Researcher: The target is a Zn-ribbon domain-containing OB-fold protein: MMEFEVWWKIPFKHSAGLHATKFFQGLKEGKIFGVRCDRCGRVLVPPRAFCERCHVETKEWVEVSDEGVVETLTVTYMKFTGLPDPPYAIGVVRLDGADTGMLCFLGGVDLSDWRKIHETFKPGTRVKAVWKEEREGKITDIQYFEPVK

The starting design is a 74-residue minibinder: GVMERLDAAMDDLELYFYQDGDSEEMQRMFNGLMDSAEDIIDQYENGESEEELRRALIQLMTMAVPFMQKARNQ

Backbone model:
């Protein structure tokens, strides 16, 4: 992997590892891929080049569901210049077939009542992805996760 | 725990940063998120309670909203 000057673990845009590239390609097709650690068996979503628990390379690609459960919820009513009006809801969703959570938008419901939002997206709530019609191979091809009726 | 969730969140936020071309604004926003994450690490090393660390993580996630929204609107 190429060293770069940006502060996090992020490689240069075109030198991102195979894992990010495969993940983005899957999203363009409306599919969510993770990777299984062959040592502990955990399926990591989003995929990572190494299992953080076992310190081994991850090589086995696994398609996971675009449905799952909410693990955490964050709601804000702050207005940000140049962005759509609040409220905004984000959370961590653990997809069926995955052993890790994924950070994403939550939506598909009226967000105007904060008490309703917290009830709607309380941990354990089942949700499913709402995809963009025209996908670009980006994590934002998933517009948000919404409650399963 | 909280520290595992912080690490996972920052890895995920990396994907929002990486998925599109860089702008100076996106870089500044991500740098701010990294600074917040470092503060949480410092709190953990200084023995802050689990409740305080969880609160700090929620604040970081709130700061992540405009960053994720900007990535979505590009």
């Amino acid at each position: 992997m190429m060293e770069f000057e940006v502060w996090w673990k992020i490689p240069f845009k075109h030198s991102a590892g195979l894992h990010a590239t495969k993940f983005f390609q899957g999203l363009k097709e409306g599919k969510i891929f993770g990777v299984r650690c062959d040592r502990c068996g955990r399926v990591l979503v989003p995929p990572r080049a190494f299992c953080e628990r076992c310190h081994v390379e991850t090589k086995e690609w696994v398609e996971v569901s675009d449905e799952g459960v909410v693990e955490t919820l964050t709601v804000t009513y702050m207005k940000f210049t140049g962005l759509p009006d609040p409220p905004y809801a984000i959370g961590v969703v653990r997809l069926d077939g995955a052993d890790t959570g994924m950070l994403c938008f939550l939506g598909g419901v009226d967000l105007s009542d904060w008490r309703k939002i917290h009830e709607t997206f309380k941990p354990g709530t089942r949700v499913k992805a709402v995809w963009k019609e025209e996908r670009e191979g980006k994590i934002t091809d998933i517009q948000y996760f919404e409650p399963v009726k | 725990g909280v520290m595992e969730r912080l690490d996972a969140a920052m890895d995920d936020l990396e994907l929002y940063f990486y998925q599109d071309g860089d702008s100076e604004e996106m870089q500044r926003m991500f740098n701010g998120l990294m600074d917040s994450a470092e503060d949480i690490i410092d709190q953990y090393e200084n023995g802050e309670s689990e409740e305080e660390l969880r609160r700090a993580l929620i604040q970081l996630m709130t700061m992540a909203v405009p960053f994720m929204q900007k990535a979505r609107n590009q």

Where do they meet?

Modeller: Binder helix 1 lies against target F23, F24, P46, L103 and K138 to T140. Helix 3 covers target strand residues including Y88, I90 and F105, and helix 2 touches target W8. All structures and outcomes here are predicted, and none is measured.

Researcher: The first swap is F to V at position 30, in helix 2, where the phenylalanine has no consistent contact with the target. Gain, loss or no change?

Modeller: A large predicted loss. The variant cannot be placed on the target with confidence. Interface contacts don't explain this, though the ring may support the binder's own fold.

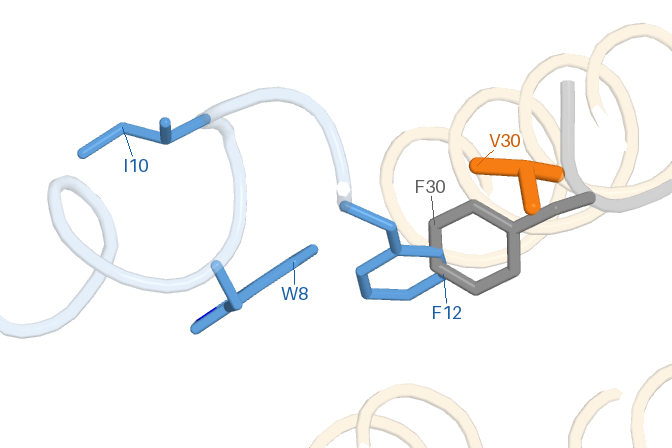
F to V at position 30 is shown with target W8, I10 and F12, the old side chain in gray, the new in orange and the target residues in blue. The close-ups each come from a single predicted structure, whose polar contacts are dashed; the text follows the consensus of the predictions, so the two can differ.

Researcher: In helix 1, L15 rests against target A20, F23, F24, P46 and I139. How would you label L to I at position 15: gain, loss or neutral?

Modeller: A predicted loss. Isoleucine keeps those partners except A20, and binder Y16 and Q19 lose contacts with target T140. Branching next to the backbone probably fits this hydrophobic patch less well.

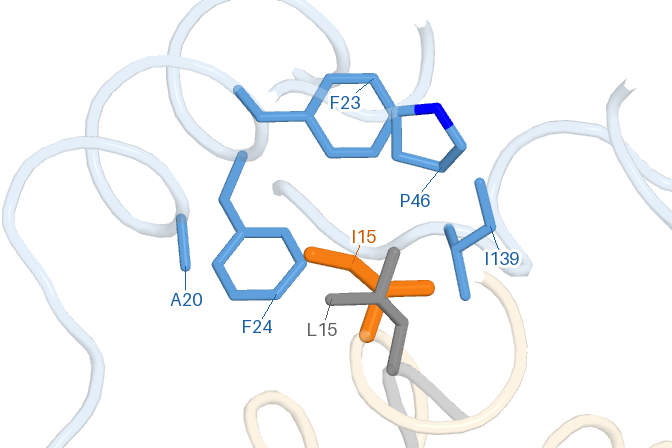
L to I at position 15 is shown with target A20, F23, F24, P46 and I139.

Researcher: Binder Y18 touches target K13 and F24 and hydrogen-bonds to the K13 backbone. Is Y to W at position 18 predicted to give the better binder?

Modeller: No, a comparable one, so tyrosine stays. Tryptophan lacks the hydrogen bond but meets target F12, K13, A16 and F24. The broader packing may offset the missing bond.

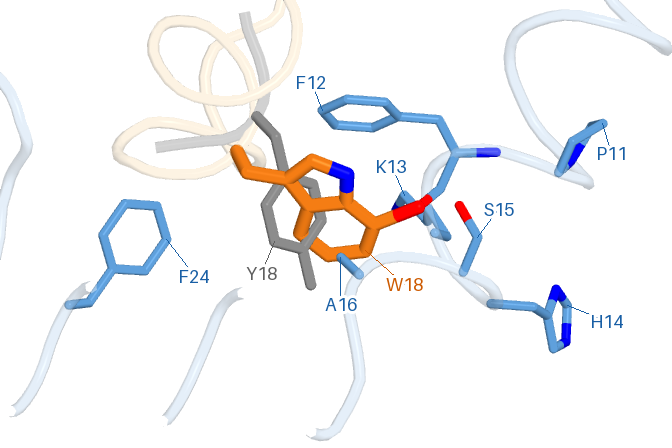
Y to W at position 18 is shown with target F12, K13, A16 and F24.

Researcher: In helix 3, A71 only grazes target T140. Gain, loss or no change from A to T at position 71?

Modeller: A loss is predicted. Threonine also just grazes T140, while binder Q19 loses its hydrogen bonds and packing with that residue. The extra bulk may disturb this arrangement.

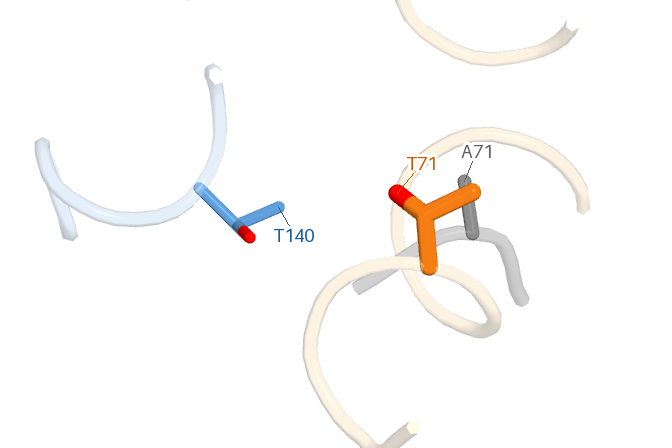
A to T at position 71 is shown with target T140.

Researcher: The next step is D to I at position 11, where the helix 1 aspartate brushes target R48. Gain, loss or neutral?

Modeller: Neutral in the predictions, and not kept. Isoleucine rests against R48 and helix 1 adds other contacts, but binder M61 leaves target T74 and I90. These changes may cancel.

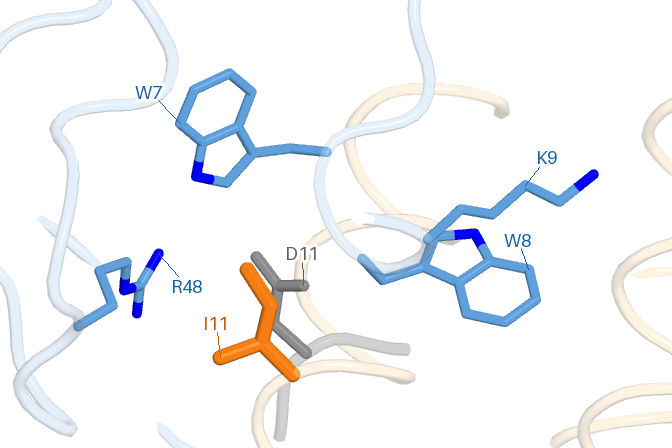
D to I at position 11 is shown with target W7, W8, K9 and R48.

Researcher: Binder Y16, in helix 1, lies against target I139 and T140. Is Y to A at position 16 expected to bind better?

Modeller: No, far worse, and no reliable binding arrangement emerges. A methyl group probably cannot fill the space the ring occupies.

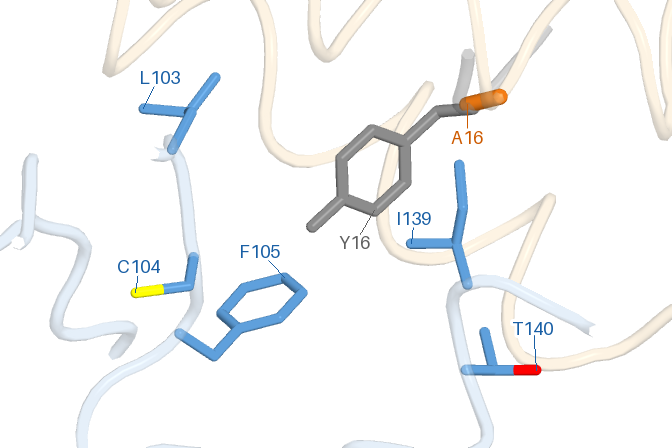
Y to A at position 16 is shown with target L103, F105, I139 and T140.

Researcher: On the same helix, L13 contacts just target L103. Gain, loss or no change from L to A at position 13?

Modeller: A large predicted loss, with no dependable placement on the target. The two leucines likely form a central hydrophobic contact that alanine is too short to make.

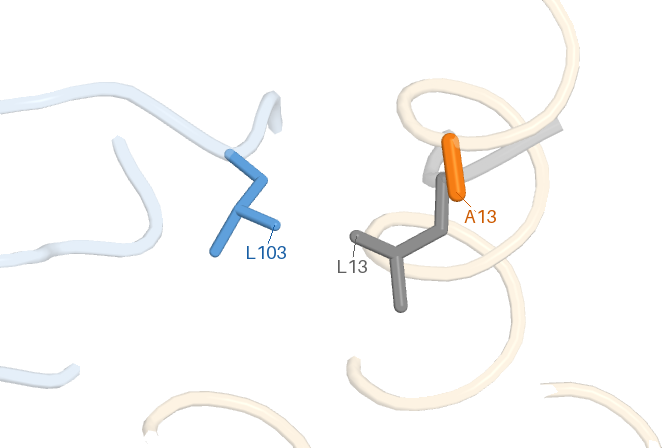
L to A at position 13 is shown with target L103.

Researcher: In helix 3, Q69 sits against target L83, Y88 and F105. Which label fits Q to R at position 69?

Modeller: Loss, by prediction. Arginine keeps those partners, but the binder shifts, and its Q19 loses the hydrogen bonds to target T140. The longer, charged side chain may be accommodated at the expense of helix 1. The working design is still the starting sequence.

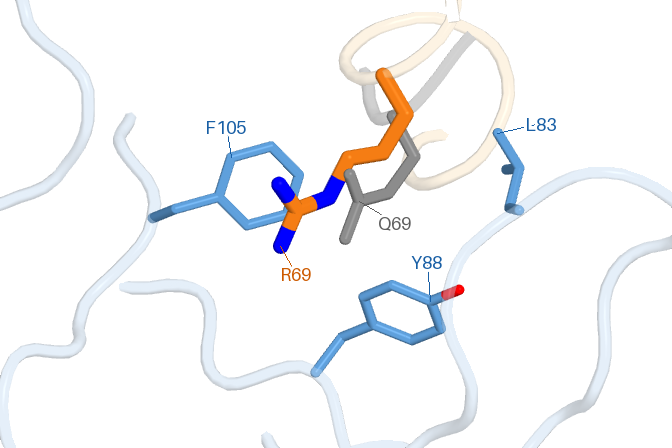
Q to R at position 69 is shown with target L83, Y88 and F105.

Researcher: A turn further along, R72 touches target F105 and hydrogen-bonds to the backbone of target Q143. Is R to M at position 72 predicted to be better?

Modeller: Yes, and it enters the working design. Methionine gives up the hydrogen bond but lies against target F105, T140 and Q143, and binder T62 reaches target T76. A flexible, nonpolar side chain seems to suit the surface beside that aromatic ring.

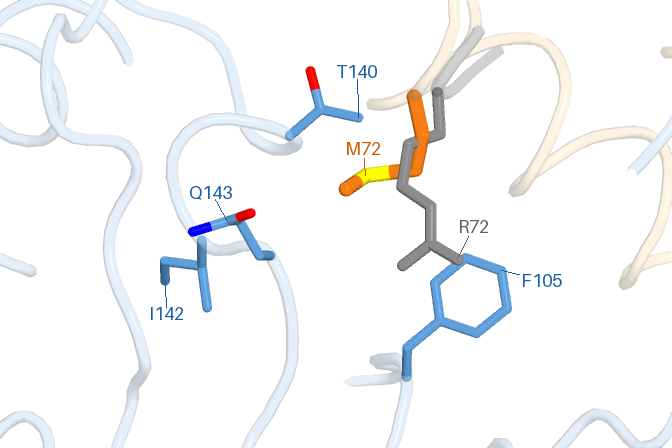
R to M at position 72 is shown with target F105, T140, I142 and Q143.

Researcher: Back to the alanine that skims target T140. Gain, loss or no change from A to N at position 71?

Modeller: A large predicted loss. Asparagine makes fuller contact with T140, but binder Q19 loses its hydrogen bonds there, and binder L15 leaves target I139. Both larger residues tried here disrupt Q19, which suggests there is little spare room.

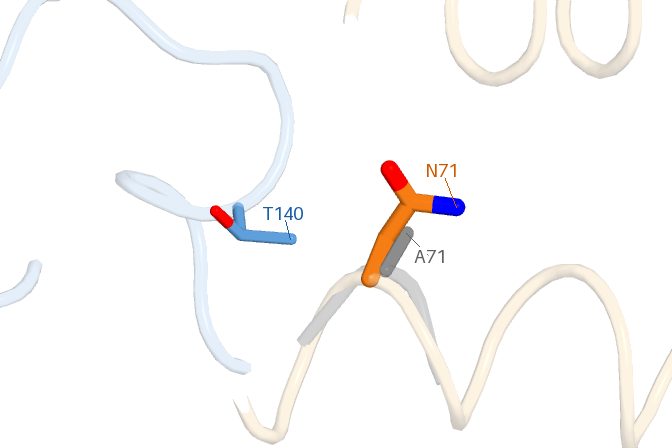
A to N at position 71 is shown with target T140.

Researcher: In helix 1, D20 forms a salt bridge with target K138. Is D to F at position 20 a gain, a loss or neutral?

Modeller: A predicted gain, carried forward alongside M72. The ring lies against target K138, I139 and T140. The binder shifts, gaining a salt bridge from its R5 to target E71 and a hydrogen bond from its Q19 to the target G137 backbone, while shedding some other contacts with I139 and T140. Covering this patch may be worth more than a salt bridge that competes with water.

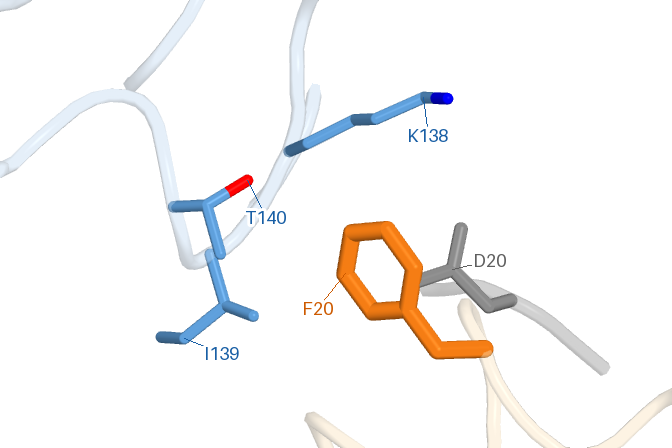
D to F at position 20 is shown with target K138, I139 and T140.

Researcher: In this working design, Y18 leans on target F24. Is Y to T at position 18 predicted to improve binding?

Modeller: No, it comes out far worse. Threonine hardly reaches target F12 and F24. Despite some new contacts elsewhere, binder F20 loses target K138 and T140, and binder M34 loses target W8. The short, branched side chain probably cannot support this end of the helix against F24.

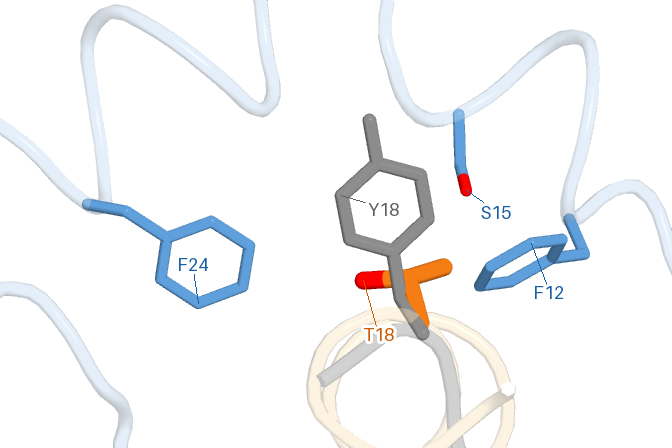
Y to T at position 18 is shown with target F12, S15 and F24.

Researcher: Binder M72 meets target F105, T140 and Q143. Gain, loss or no change from M to F at position 72?

Modeller: Essentially no predicted change, so methionine stays. The ring keeps those partners and adds target I142. Either nonpolar side chain appears to cover the patch adequately.

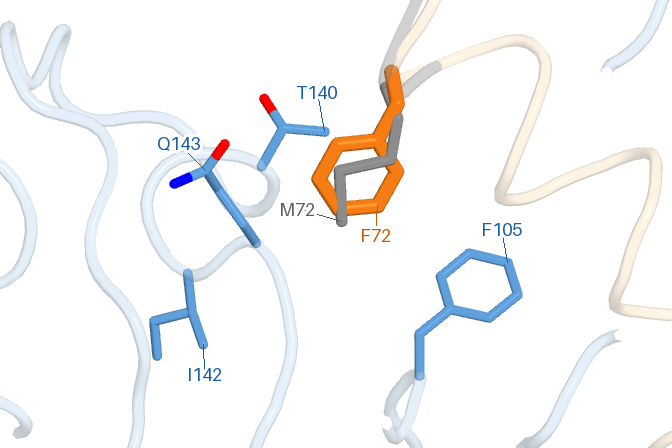
M to F at position 72 is shown with target F105, T140, I142 and Q143.

Researcher: The next step is L to Q at position 13, replacing the leucine against target L103. How would you label it?

Modeller: A large predicted loss, leaving no trustworthy model of the complex. Glutamine is near leucine in size but polar. Taken with alanine, it suggests this position needs both bulk and hydrophobic character.

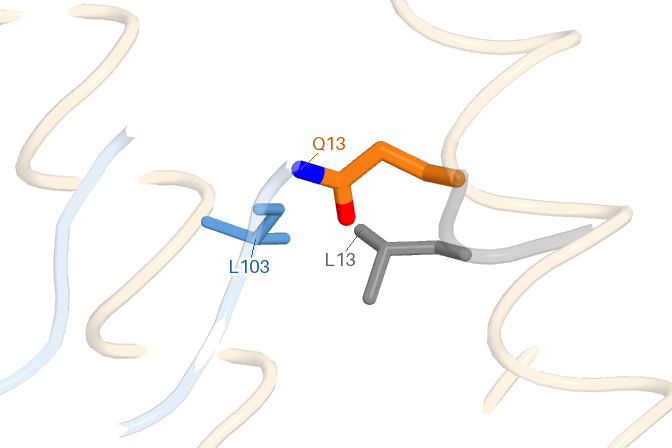
L to Q at position 13 is shown with target L103, with the variant overlaid on the earlier design's pose.

Researcher: Next door, binder D12 touches target P46 and L103 and hydrogen-bonds to the L103 backbone. Is D to T at position 12 predicted to make the better binder?

Modeller: Yes, and it joins the working design. Threonine gives up P46 but keeps the bond and packing with L103. Binder A8, A9 and M10 gain contacts with target G101, L103 and W8, respectively. A neutral hydroxyl is easier to bury than a carboxylate, which may let the helix settle against the strand.

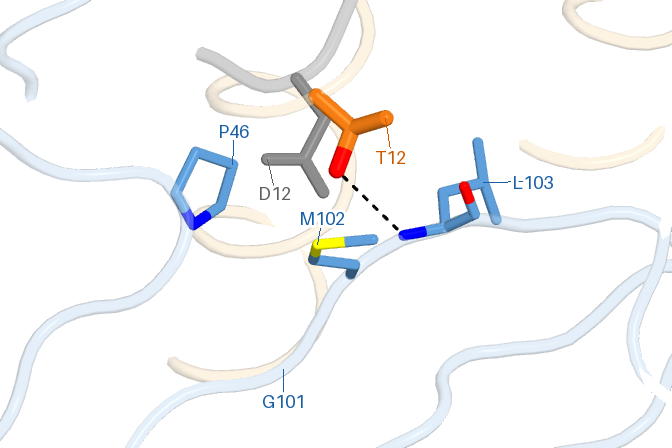
D to T at position 12 is shown with target P46, G101, M102 and L103.

Researcher: At the end of helix 3, N73 lightly brushes target G82, L83 and P84. Gain, loss or no change from N to L at position 73?

Modeller: No real change is predicted, and asparagine stays. Leucine makes the same glancing contacts, probably too slight for its hydrophobicity to matter.

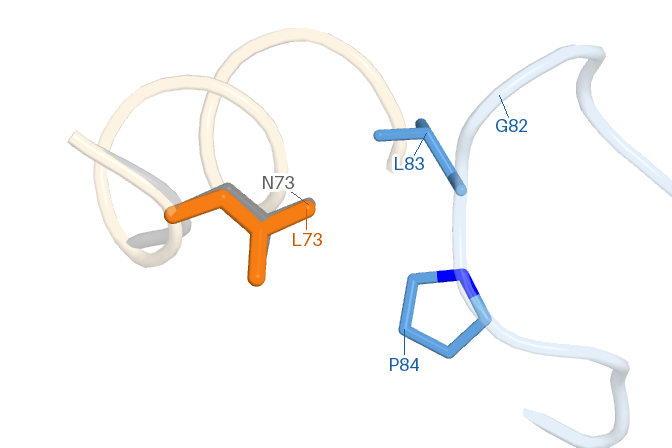
N to L at position 73 is shown with target G82, L83 and P84.

Researcher: Binder Y18 still rests on target F24. Would you label Y to E at position 18 gain, loss or neutral?

Modeller: Predicted neutral, and not adopted. Glutamate also lies against F24, presumably through its methylene groups. Tyrosine, tryptophan and glutamate all make this contact while threonine scarcely does, so reach may matter more than aromaticity.

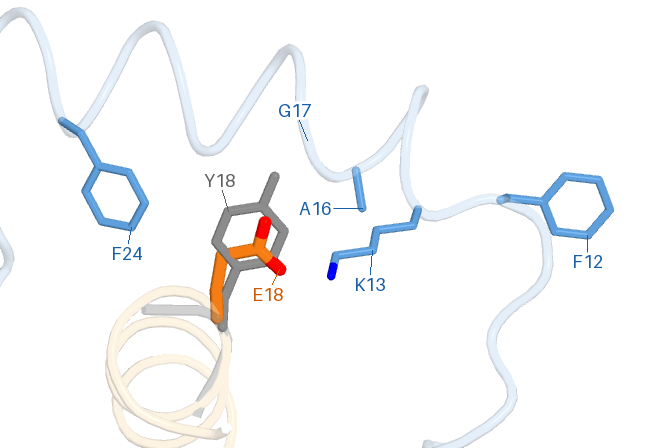
Y to E at position 18 is shown with target F12, K13, A16, G17 and F24.

Researcher: In helix 1, M10 contacts target W8. Is M to R at position 10 expected to bind better?

Modeller: No, about the same, so methionine stays. Arginine finds no lasting partner on the target, and binder M34 and A37 also lose W8. New contacts, including binder L15 with target A20 and I139, may compensate.

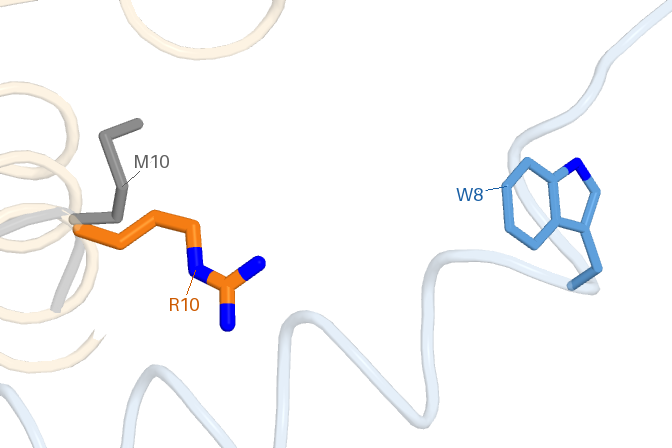
M to R at position 10 is shown with target W8.

Researcher: Which design ranks best overall?

Modeller: The one combining D to T at position 12, D to F at position 20 and R to M at position 72. It is predicted to be far better than the start, with a confidently modelled interface.

Its sequence is: GVMERLDAAMDTLELYFYQFGDSEEMQRMFNGLMDSAEDIIDQYENGESEEELRRALIQLMTMAVPFMQKAMNQ

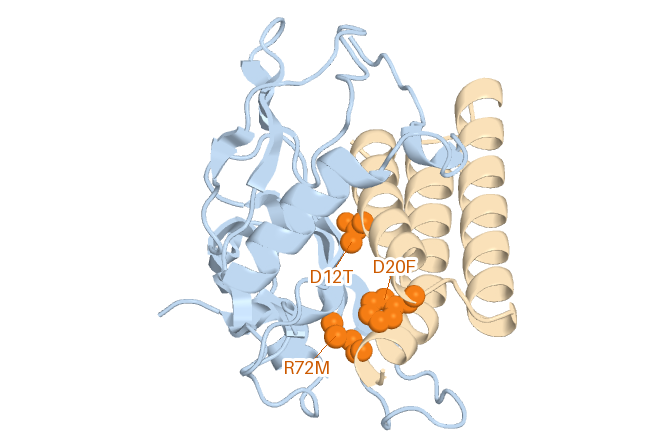
The whole final complex is shown with the target in pale blue, the binder in pale orange and the side chains that differ from the start as orange spheres.

Researcher: What does this target want from a binder?

Modeller: The predictions favor a hydrophobic centre, with binder L13 on target L103, L15 on target F23, F24 and P46, and Y16 on target I139. Binder M61, V65 and M68 cover the strands around target I90, though no swap tests them.

Around that centre, they favor a small, neutral hydrogen-bonding residue at binder position 12, an aromatic ring at 20, and methionine or phenylalanine at 72. Position 18 seems to need enough length to reach target F24. Binder Q19 supplies hydrogen bonds to the target backbone, while positions 10, 11 and 73 tolerate the swaps tried.

In the binder, the predictions argue against shrinking L13, Y16 or F30, making position 13 polar, placing side chains that branch next to the backbone at 15 or 18, putting arginine at 69, or enlarging A71.